# Nanobody substitutions against an ArsR-family regulator

An arginine projecting from a helix offered a long, positively charged side chain at the binding site of this target, an ArsR-family DNA-binding transcriptional regulator from Micrococcales.

Target sequence: MIWSQSGKTREIDLQVRTLAHPGRSELRLDAVLSALSDPVRRQIVSQLADVPGEQACSAFQLPVSKSTSTHHFRVLREAGVIEQHYRGTAILNSLRAADLEAQFPGLLRAVLQAAIKEASATATAARPQAGQLNAEV

Starting nanobody (VHH): QVQLAETGGGLVQPGGARTLSCAASESFPGIIAVGWYRQAPGKPRELVAEIFGRQVTYYGDSLKGRFTISRDNAANTVNLQMNNLAPEDTALYYCNAERLEPDEPEDYWGQGTQVTVSS

Structure prediction before any mutation:
């Protein structure tokens, strides 16, 4: 992003840009549950739970468009499920597990465990059909 | 079959520290949660700490601030750092691994390691 102002070109400084997040005491159960009600958002959260730190949005292979992916990350951030911050032009994501546990003990673990079990059951049900091109005809 | 081995137990003075370590006979790629539980004589087994995945941690209410669970991926262990130990922490400490398998969900338990805090 380059601005010209008063006939003067200004390079964008490397500044810490911030994204809005609810504080720990501002987390709302309805917002968190709504954010976790979507399977793509549960996929994002499950992947974050299984890594030792931050991940760029590009590290996720989601079954939706990039604009739809951006929306999902924003919903998670605004609900307080994830934290986002800029590193250069990338947005890094991390799970707000400690804040969620403090406000809603056991909730994140229960949702993630259920989501993993659901995904496994769906994959198992689909596997008997996966080897045939014309099975659906 | 996953086998769990706990180490690090023993006798400790009040106010002392201990690190318990849980090693698995296999890599943890299919294990979704690893936890430490303890059981004192005549009491039910209680959760001490759990790590879900690699970073989602939970602690028993009476233990917060004194105990820390962490995963050491290089050593393939899950460690429980216990600080400021008191006689009420005397118990048999067990490692537990929860493994999610289609059609074969299983929990694995170690044999336990005794921690005794002298009164």
């Amino acid at each position: 992003m380059i601005w010209s102002q008063s006939g003067k070109t200004r390079e964008i400084d490397l500044q810490v840009r911030t994204l809005a997040h609810p504080g720990r005491s501002e987390l709302r159960l309805d917002a968190v549950l709504s954010a976790l009600s979507d399977p793509v958002r549960r996929q994002i959260v499950s992947q974050l739970a299984d890594v030792p730190g931050e991940q760029a949005c590009s590290a996720f292979q989601l079954p939706v468009s990039k604009s739809t992916s951006t929306h999902h990350f924003r919903v998670l951030r605004e609900a307080g499920v994830i934290e986002q911050h800029y590193r250069g032009t990338a947005i890094l994501n991390s799970l707000r597990a400690a804040d969620l546990e403090a406000q809603f003990p056991g909730l994140l673990r229960a949702v993630l465990q259920a989501a993993i079990k659901e995904a496994s059951a769906t994959a198992t049900a689909a596997r008997p059909q996966a080897g045939q091109l014309n099975a659906e005809v | 079959q996953v086998q769990l081995a706990e180490t690090g137990g023993g006798l400790v003075q009040p106010g002392g520290a201990r690190t318990l370590s849980c090693a698995a006979s296999e890599s943890f790629p299919g294990i979704i949660a690893v936890g430490w539980y303890r059981q004192a004589p005549g009491k039910p087994r209680e959760l001490v700490a759990e790590i879900f995945g690699r970073q989602v941690t939970y602690y028993g209410d009476s233990l917060k601030g004194r105990f820390t669970i962490s995963r050491d991926n290089a050593a393939n262990t899950v460690n429980l750092q216990m600080n400021n130990l008191a006689p009420e922490d005397t118990a048999l400490y067990y490692c537990n691994a929860e493994r999610l398998e289609p059609d074969e969900p299983e929990d694995y338990w170690g044999q336990g390691t005794q921690v005794t805090v002298s009164s």

That arginine, Arg109, faced the binder's Glu50, Phe52, Tyr58 and Glu98, while the tip of CDR2 lay against the target's Leu48 to Val51, where another helix ran into a loop. Numbering is sequential along each chain and follows no antibody scheme. All structures and binding changes were computed, and none was checked by experiment. Each mutant was built on and compared with the best design so far, called the reference.

## 1. R54P

Versus the reference, the R54P mutant was predicted to be the weaker binder. Arg54 in CDR2 had made a main-chain hydrogen bond with the target's Ala49 and rested against Asp50 and Val51. Proline lacks an amide hydrogen and restricts the backbone, which may have disrupted this pairing, although the mutant could not be placed reliably.

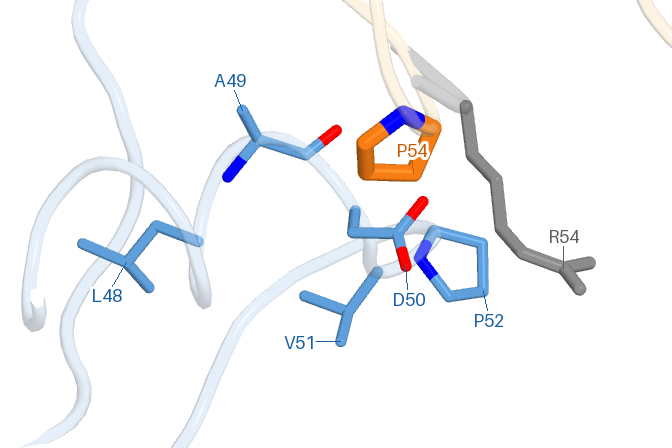
R54P laid onto the earlier pose near target Leu48 to Pro52, with the old side chain gray, the new one orange and target residues blue. Only one of the repeated predictions is pictured each time, with dashes for its possible hydrogen bonds; the discussion ignores those that don't recur across predictions.

## 2. F52A

Note on F52A: predicted binding went down. Phe52 in CDR2 had covered Arg109, Leu112, Gln113 and Ile116 on one face of a target helix. No dependable pose emerged for the mutant, but shrinking the ring to a methyl group probably left that surface unfilled.

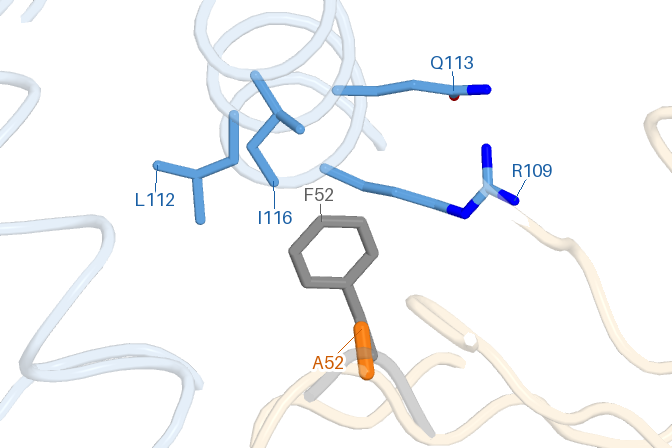
F52A laid onto the earlier pose, beside target Arg109, Leu112, Gln113 and Ile116.

## 3. F52M and Y58K

Where F52M and Y58K were made, computed affinity slipped. Both CDR2 rings had touched the target's Arg109, with Tyr58 also hydrogen bonding to its backbone and lying against target Glu101. Flexible chains may have replaced flat rings poorly, but the mutant's pose was uncertain and neither substitution could be blamed alone.

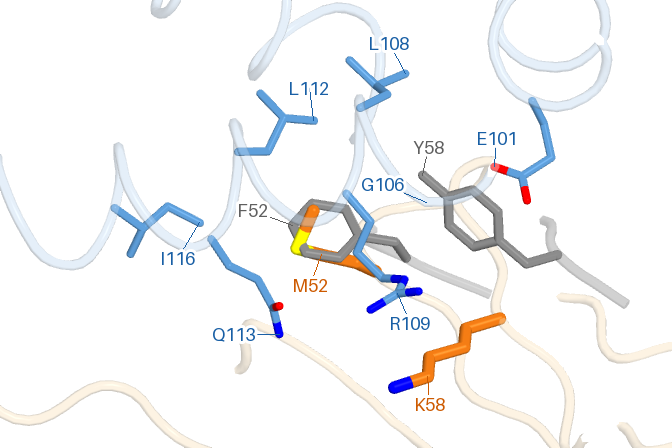
F52M and Y58K among target residues including Glu101, Arg109, Leu112 and Ile116.

## 4. E50D and L100D

Once E50D and L100D were made, the binder was expected to grip the target more loosely than the reference did. Glu50 in CDR2 had formed a salt bridge with target Arg109, and Leu100 in CDR3 had leaned on target Ile116 and Lys117. Aspartate shortened the former's reach and made the latter charged. Either could have hurt, and there was no reliable pose to consult.

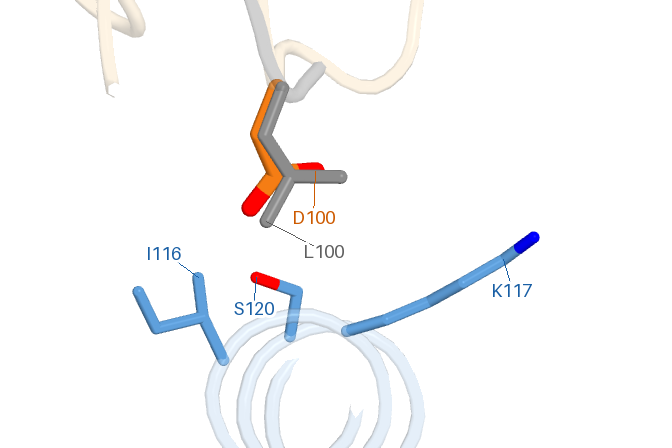
L100D laid onto the earlier pose, near target Ile116, Lys117 and Ser120.

## 5. F52Y and T57Y

The modelled binding of the mutant carrying F52Y and T57Y underperformed the reference. Tyrosine added a hydroxyl where the binder's Phe52 met the helix around target Leu112, and added bulk at CDR2's Thr57, which had no steady target contact. Burying a polar group may have been costly, but the effects were not separated and the pose was unresolved.

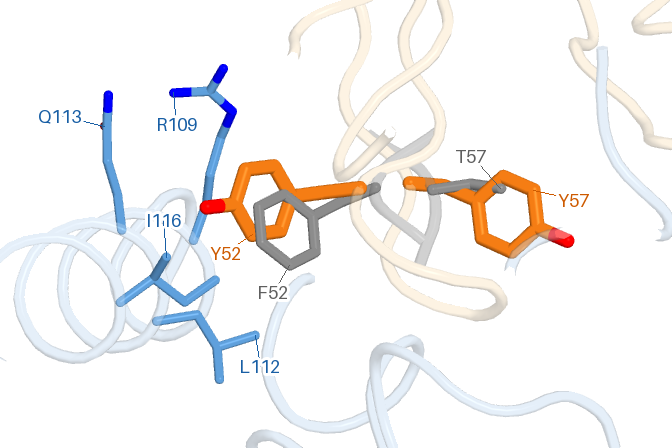
F52Y and T57Y with target Arg109, Leu112, Gln113 and Ile116.

## 6. V56T and T57I

Compared with the reference, the mutant with V56T and T57I was predicted to bind more weakly. Val56 in CDR2 had sat against the target's Ala49 and Ala97, small nonpolar partners that plausibly suited valine better than the similarly shaped but polar threonine. No trustworthy pose supported this reading, and the binder's new Ile57 could also have contributed.

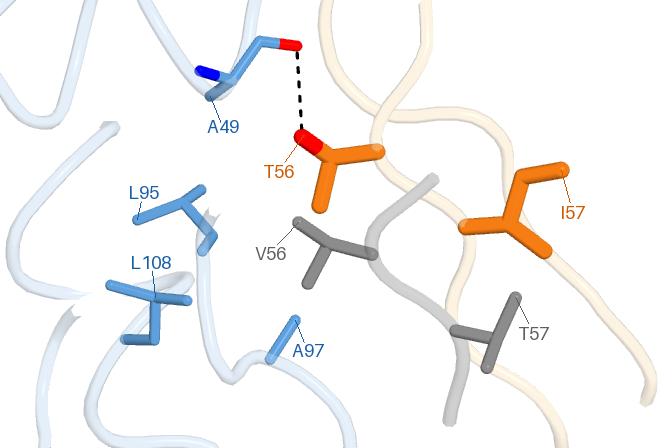
V56T and T57I near target Ala49, Leu95, Ala97 and Leu108.

## 7. Q55S

With Q55S, predicted binding went up. Gln55 in CDR2 had reached out to hydrogen bond with the backbone of target Leu48 and Val51, while touching Ala49. Ser55 instead bonded to the Ala49 backbone through both its main chain and its hydroxyl. The pose shifted, and the binder's Val56 left target Ala97. A smaller residue probably let the two backbones approach more closely. This mutant became the reference.

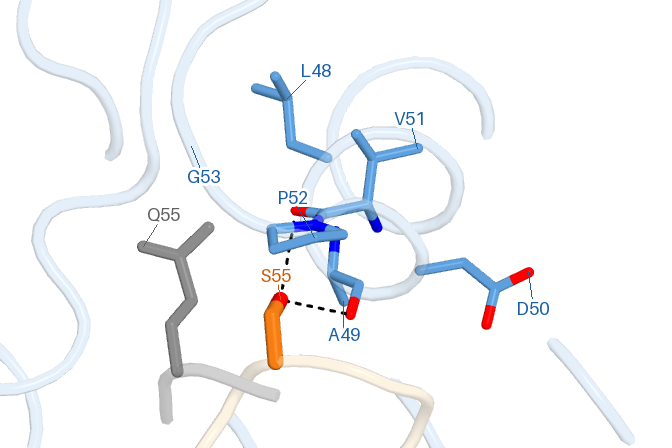
Q55S beside the target stretch from Leu48 to Gly53.

## 8. F52L

Where F52L was made, computed affinity fell sharply, and the binder could not be positioned with confidence. Leucine kept this CDR2 position hydrophobic, so greasiness alone seemed insufficient. Together with the earlier substitutions here, this suggested that the target helix from Arg109 to Ile116 suited a flat, unsubstituted ring.

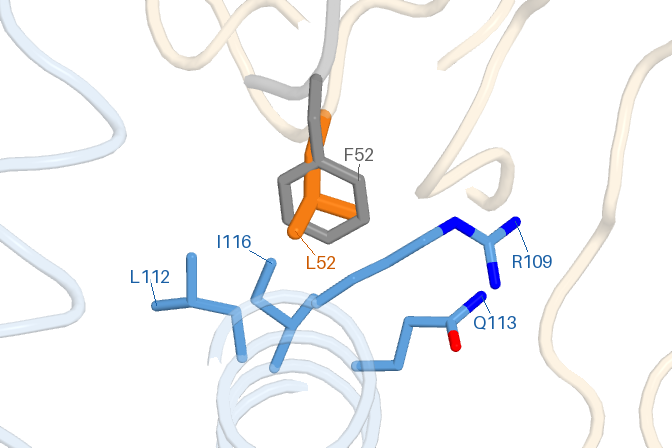
F52L facing target Arg109, Leu112, Gln113 and Ile116.

## 9. G53S and Y58F

Once G53S and Y58F were made in CDR2, the binder was expected to grip far more tightly than the reference did. Gly53 had only grazed the target's Ala49 and Asp50, whereas Ser53 nestled against Ala49 and hydrogen bonded to Asp50. Phe58 kept the tyrosine's packing against target Glu101 and Arg109, and in the shifted pose the binder's Glu50 also pressed against Arg109. The new hydrogen bond was a plausible cause, but neither substitution was tested alone. Both were carried forward.

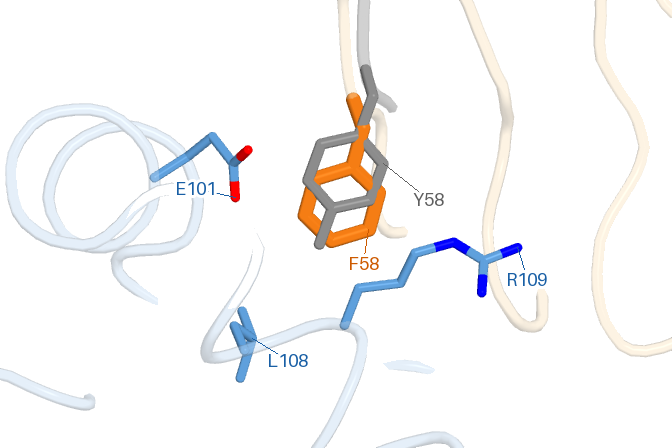
Y58F with target Glu101, Leu108 and Arg109.

## 10. S55A

The S55A mutant's modelled binding paralleled the reference. Ala55 gave up the hydroxyl's bond to target Ala49 but kept the main-chain one, still touched target Pro52, and met Val51 as the pose shifted. The earlier gain at this CDR2 position therefore probably owed more to small size than to the hydroxyl. The reference kept Ser55.

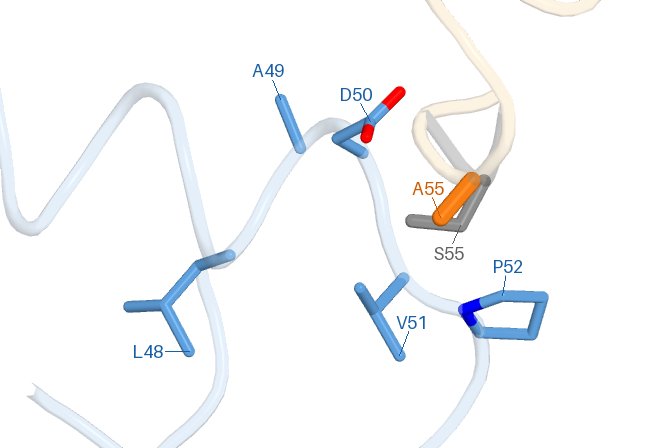
S55A alongside target Leu48 to Pro52.

## 11. R54F

Versus the reference, the R54F mutant was predicted to be much the weaker binder. By this stage Arg54 in CDR2 formed a salt bridge with target Asp50 as well as its main-chain bond with Ala49. Phe54 made neither and simply lay against target Asp50, Val51 and Pro52. The pose shifted, and although some contacts formed elsewhere, the binder's Phe52 came away from target Gln113 and Ile116. The arginine thus appeared to help hold CDR2 in register.

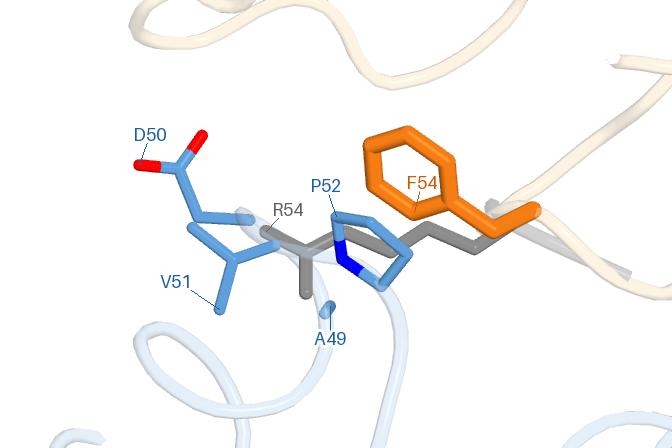
R54F with the old binder laid onto the new pose, near target Ala49 to Pro52.

## 12. A33G and L100R

For A33G with L100R, predicted binding went down. Ala33 in CDR1 had just brushed target Arg109, and glycine made no steady contact. In a shifted pose, Arg100 in CDR3 kept leucine's contact with target Ile116 but lost Lys117. Repulsion from that lysine or a more flexible backbone at the glycine could have been responsible.

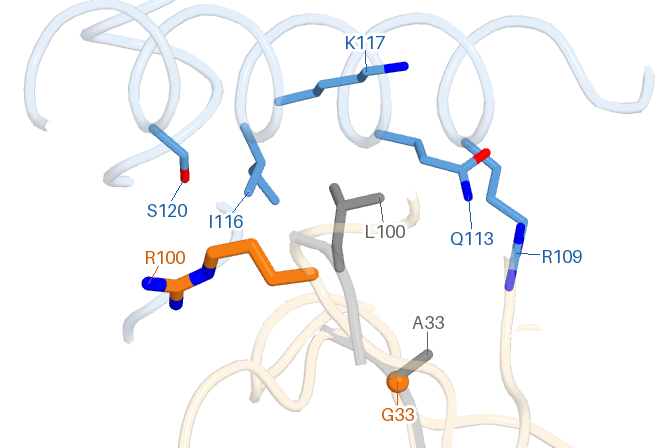
L100R and A33G with target Arg109, Gln113, Ile116, Lys117 and Ser120.

## 13. F58H

Where F58H was made, computed affinity dropped steeply. Phe58 in CDR2 had lain against the target's Glu101 and Arg109, but His58 scarcely reached Glu101, and the binder adopted a different pose. The smaller, more polar ring probably could not cover the nonpolar stems of those side chains as phenylalanine or tyrosine had.

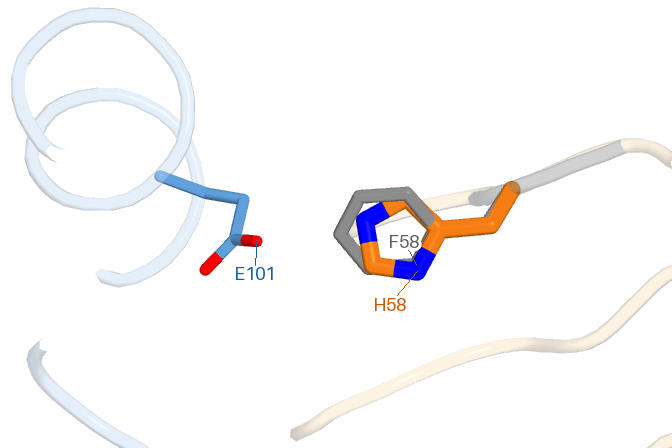
F58H with the old binder laid onto the new pose, beside target Glu101.

## 14. S53P

Once S53P was made, the binder was expected to hold the target far more loosely than the reference did. Pro53 still touched target Ala49 and reached Ile116 in a shifted pose, but the hydrogen bond to target Asp50 was gone. Losing that bond and constraining the CDR2 turn probably outweighed the added packing.

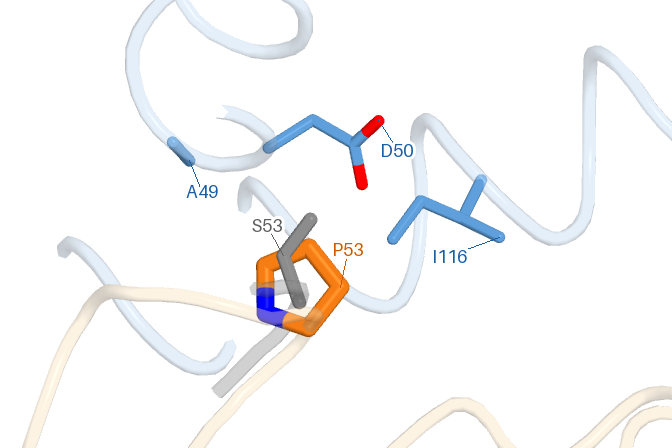
S53P with target Ala49, Asp50 and Ile116.

## 15. E50Q and E98D

The modelled binding of the mutant with E50Q and E98D fell far short of the reference. Glu50 in CDR2 and Glu98 in CDR3 had both formed salt bridges with target Arg109, and Glu98 had also hydrogen bonded to target Gln113. Neutralizing one acid and shortening the other likely loosened this clamp, though no reliable pose was found and their separate effects remained unknown.

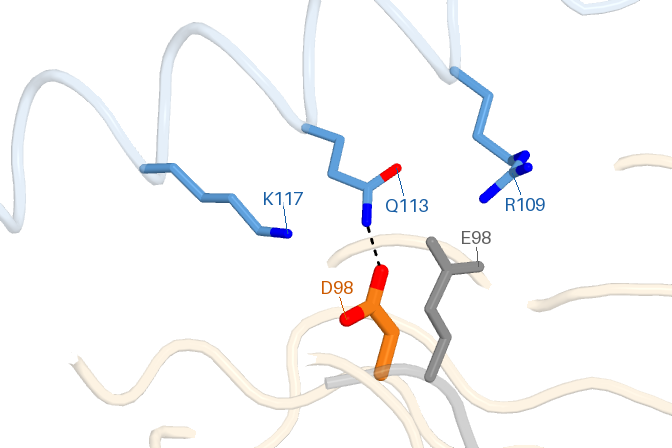
E98D near target Arg109, Gln113 and Lys117.

## 16. P105F

Versus the reference, the P105F mutant was predicted to be the stronger binder. Pro105 in CDR3 had made no lasting contact, whereas Phe105 settled against the target's Gln113 and Lys117. The pose shifted, and the binder's Leu100 left target Ile116 and Lys117. The broad ring apparently more than repaid that loss, though removing proline may also have freed the loop. The substitution was kept.

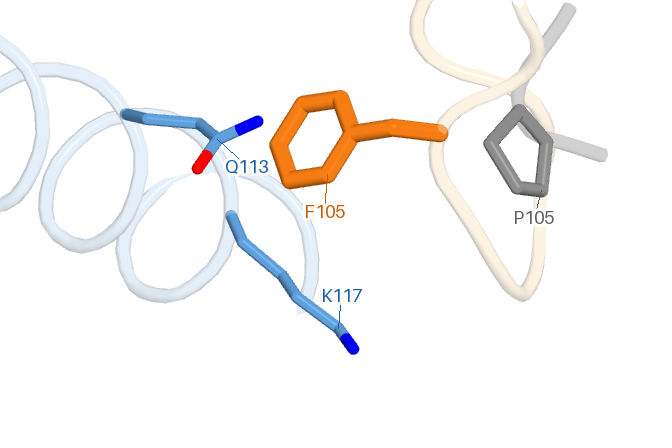
P105F beside target Gln113 and Lys117.

## The resulting design

The best design overall carried G53S, Q55S, Y58F and P105F. It was predicted to bind far better than the starting nanobody, with a confidently modelled interface. Its framework residues Ala24 and Arg71 also contacted Leu133 in the target's tail.

Final sequence: QVQLAETGGGLVQPGGARTLSCAASESFPGIIAVGWYRQAPGKPRELVAEIFSRSVTFYGDSLKGRFTISRDNAANTVNLQMNNLAPEDTALYYCNAERLEPDEFEDYWGQGTQVTVSS

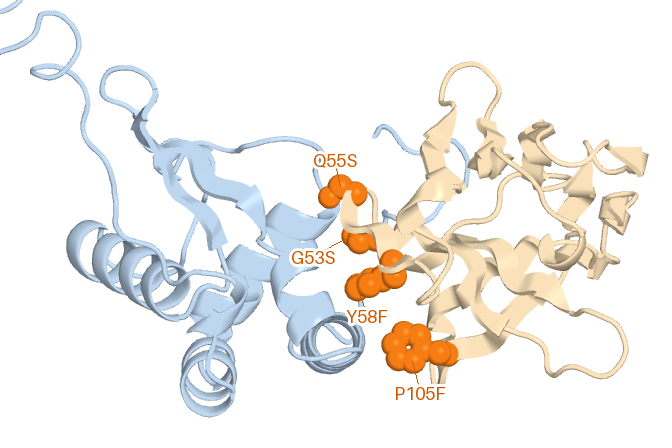
The whole final complex, with the target pale blue, the binder pale orange and side chains that differ from the start as orange spheres.

## What this target wanted from a binder

Around the target's Arg109, the predictions favored glutamates at binder positions 50 and 98 to pair with its charge, and phenylalanines at 52 and 58 to pack beside it. Another phenylalanine at binder position 105 covered target Gln113 and Lys117.

At the target's Ala49 and Asp50, they favored a close-fitting CDR2 backbone, with a hydrogen-bonding serine at binder position 53, arginine at 54, a small serine or alanine at 55 and, less certainly, nonpolar valine at 56.

The predictions argued against proline at binder positions 53 or 54, phenylalanine at 54, nonaromatic side chains at 52 and histidine at 58. On the weaker evidence of paired substitutions, they also disfavored tyrosine at 52, a charge at 100, and shortening or neutralizing the glutamates that held the target's arginine.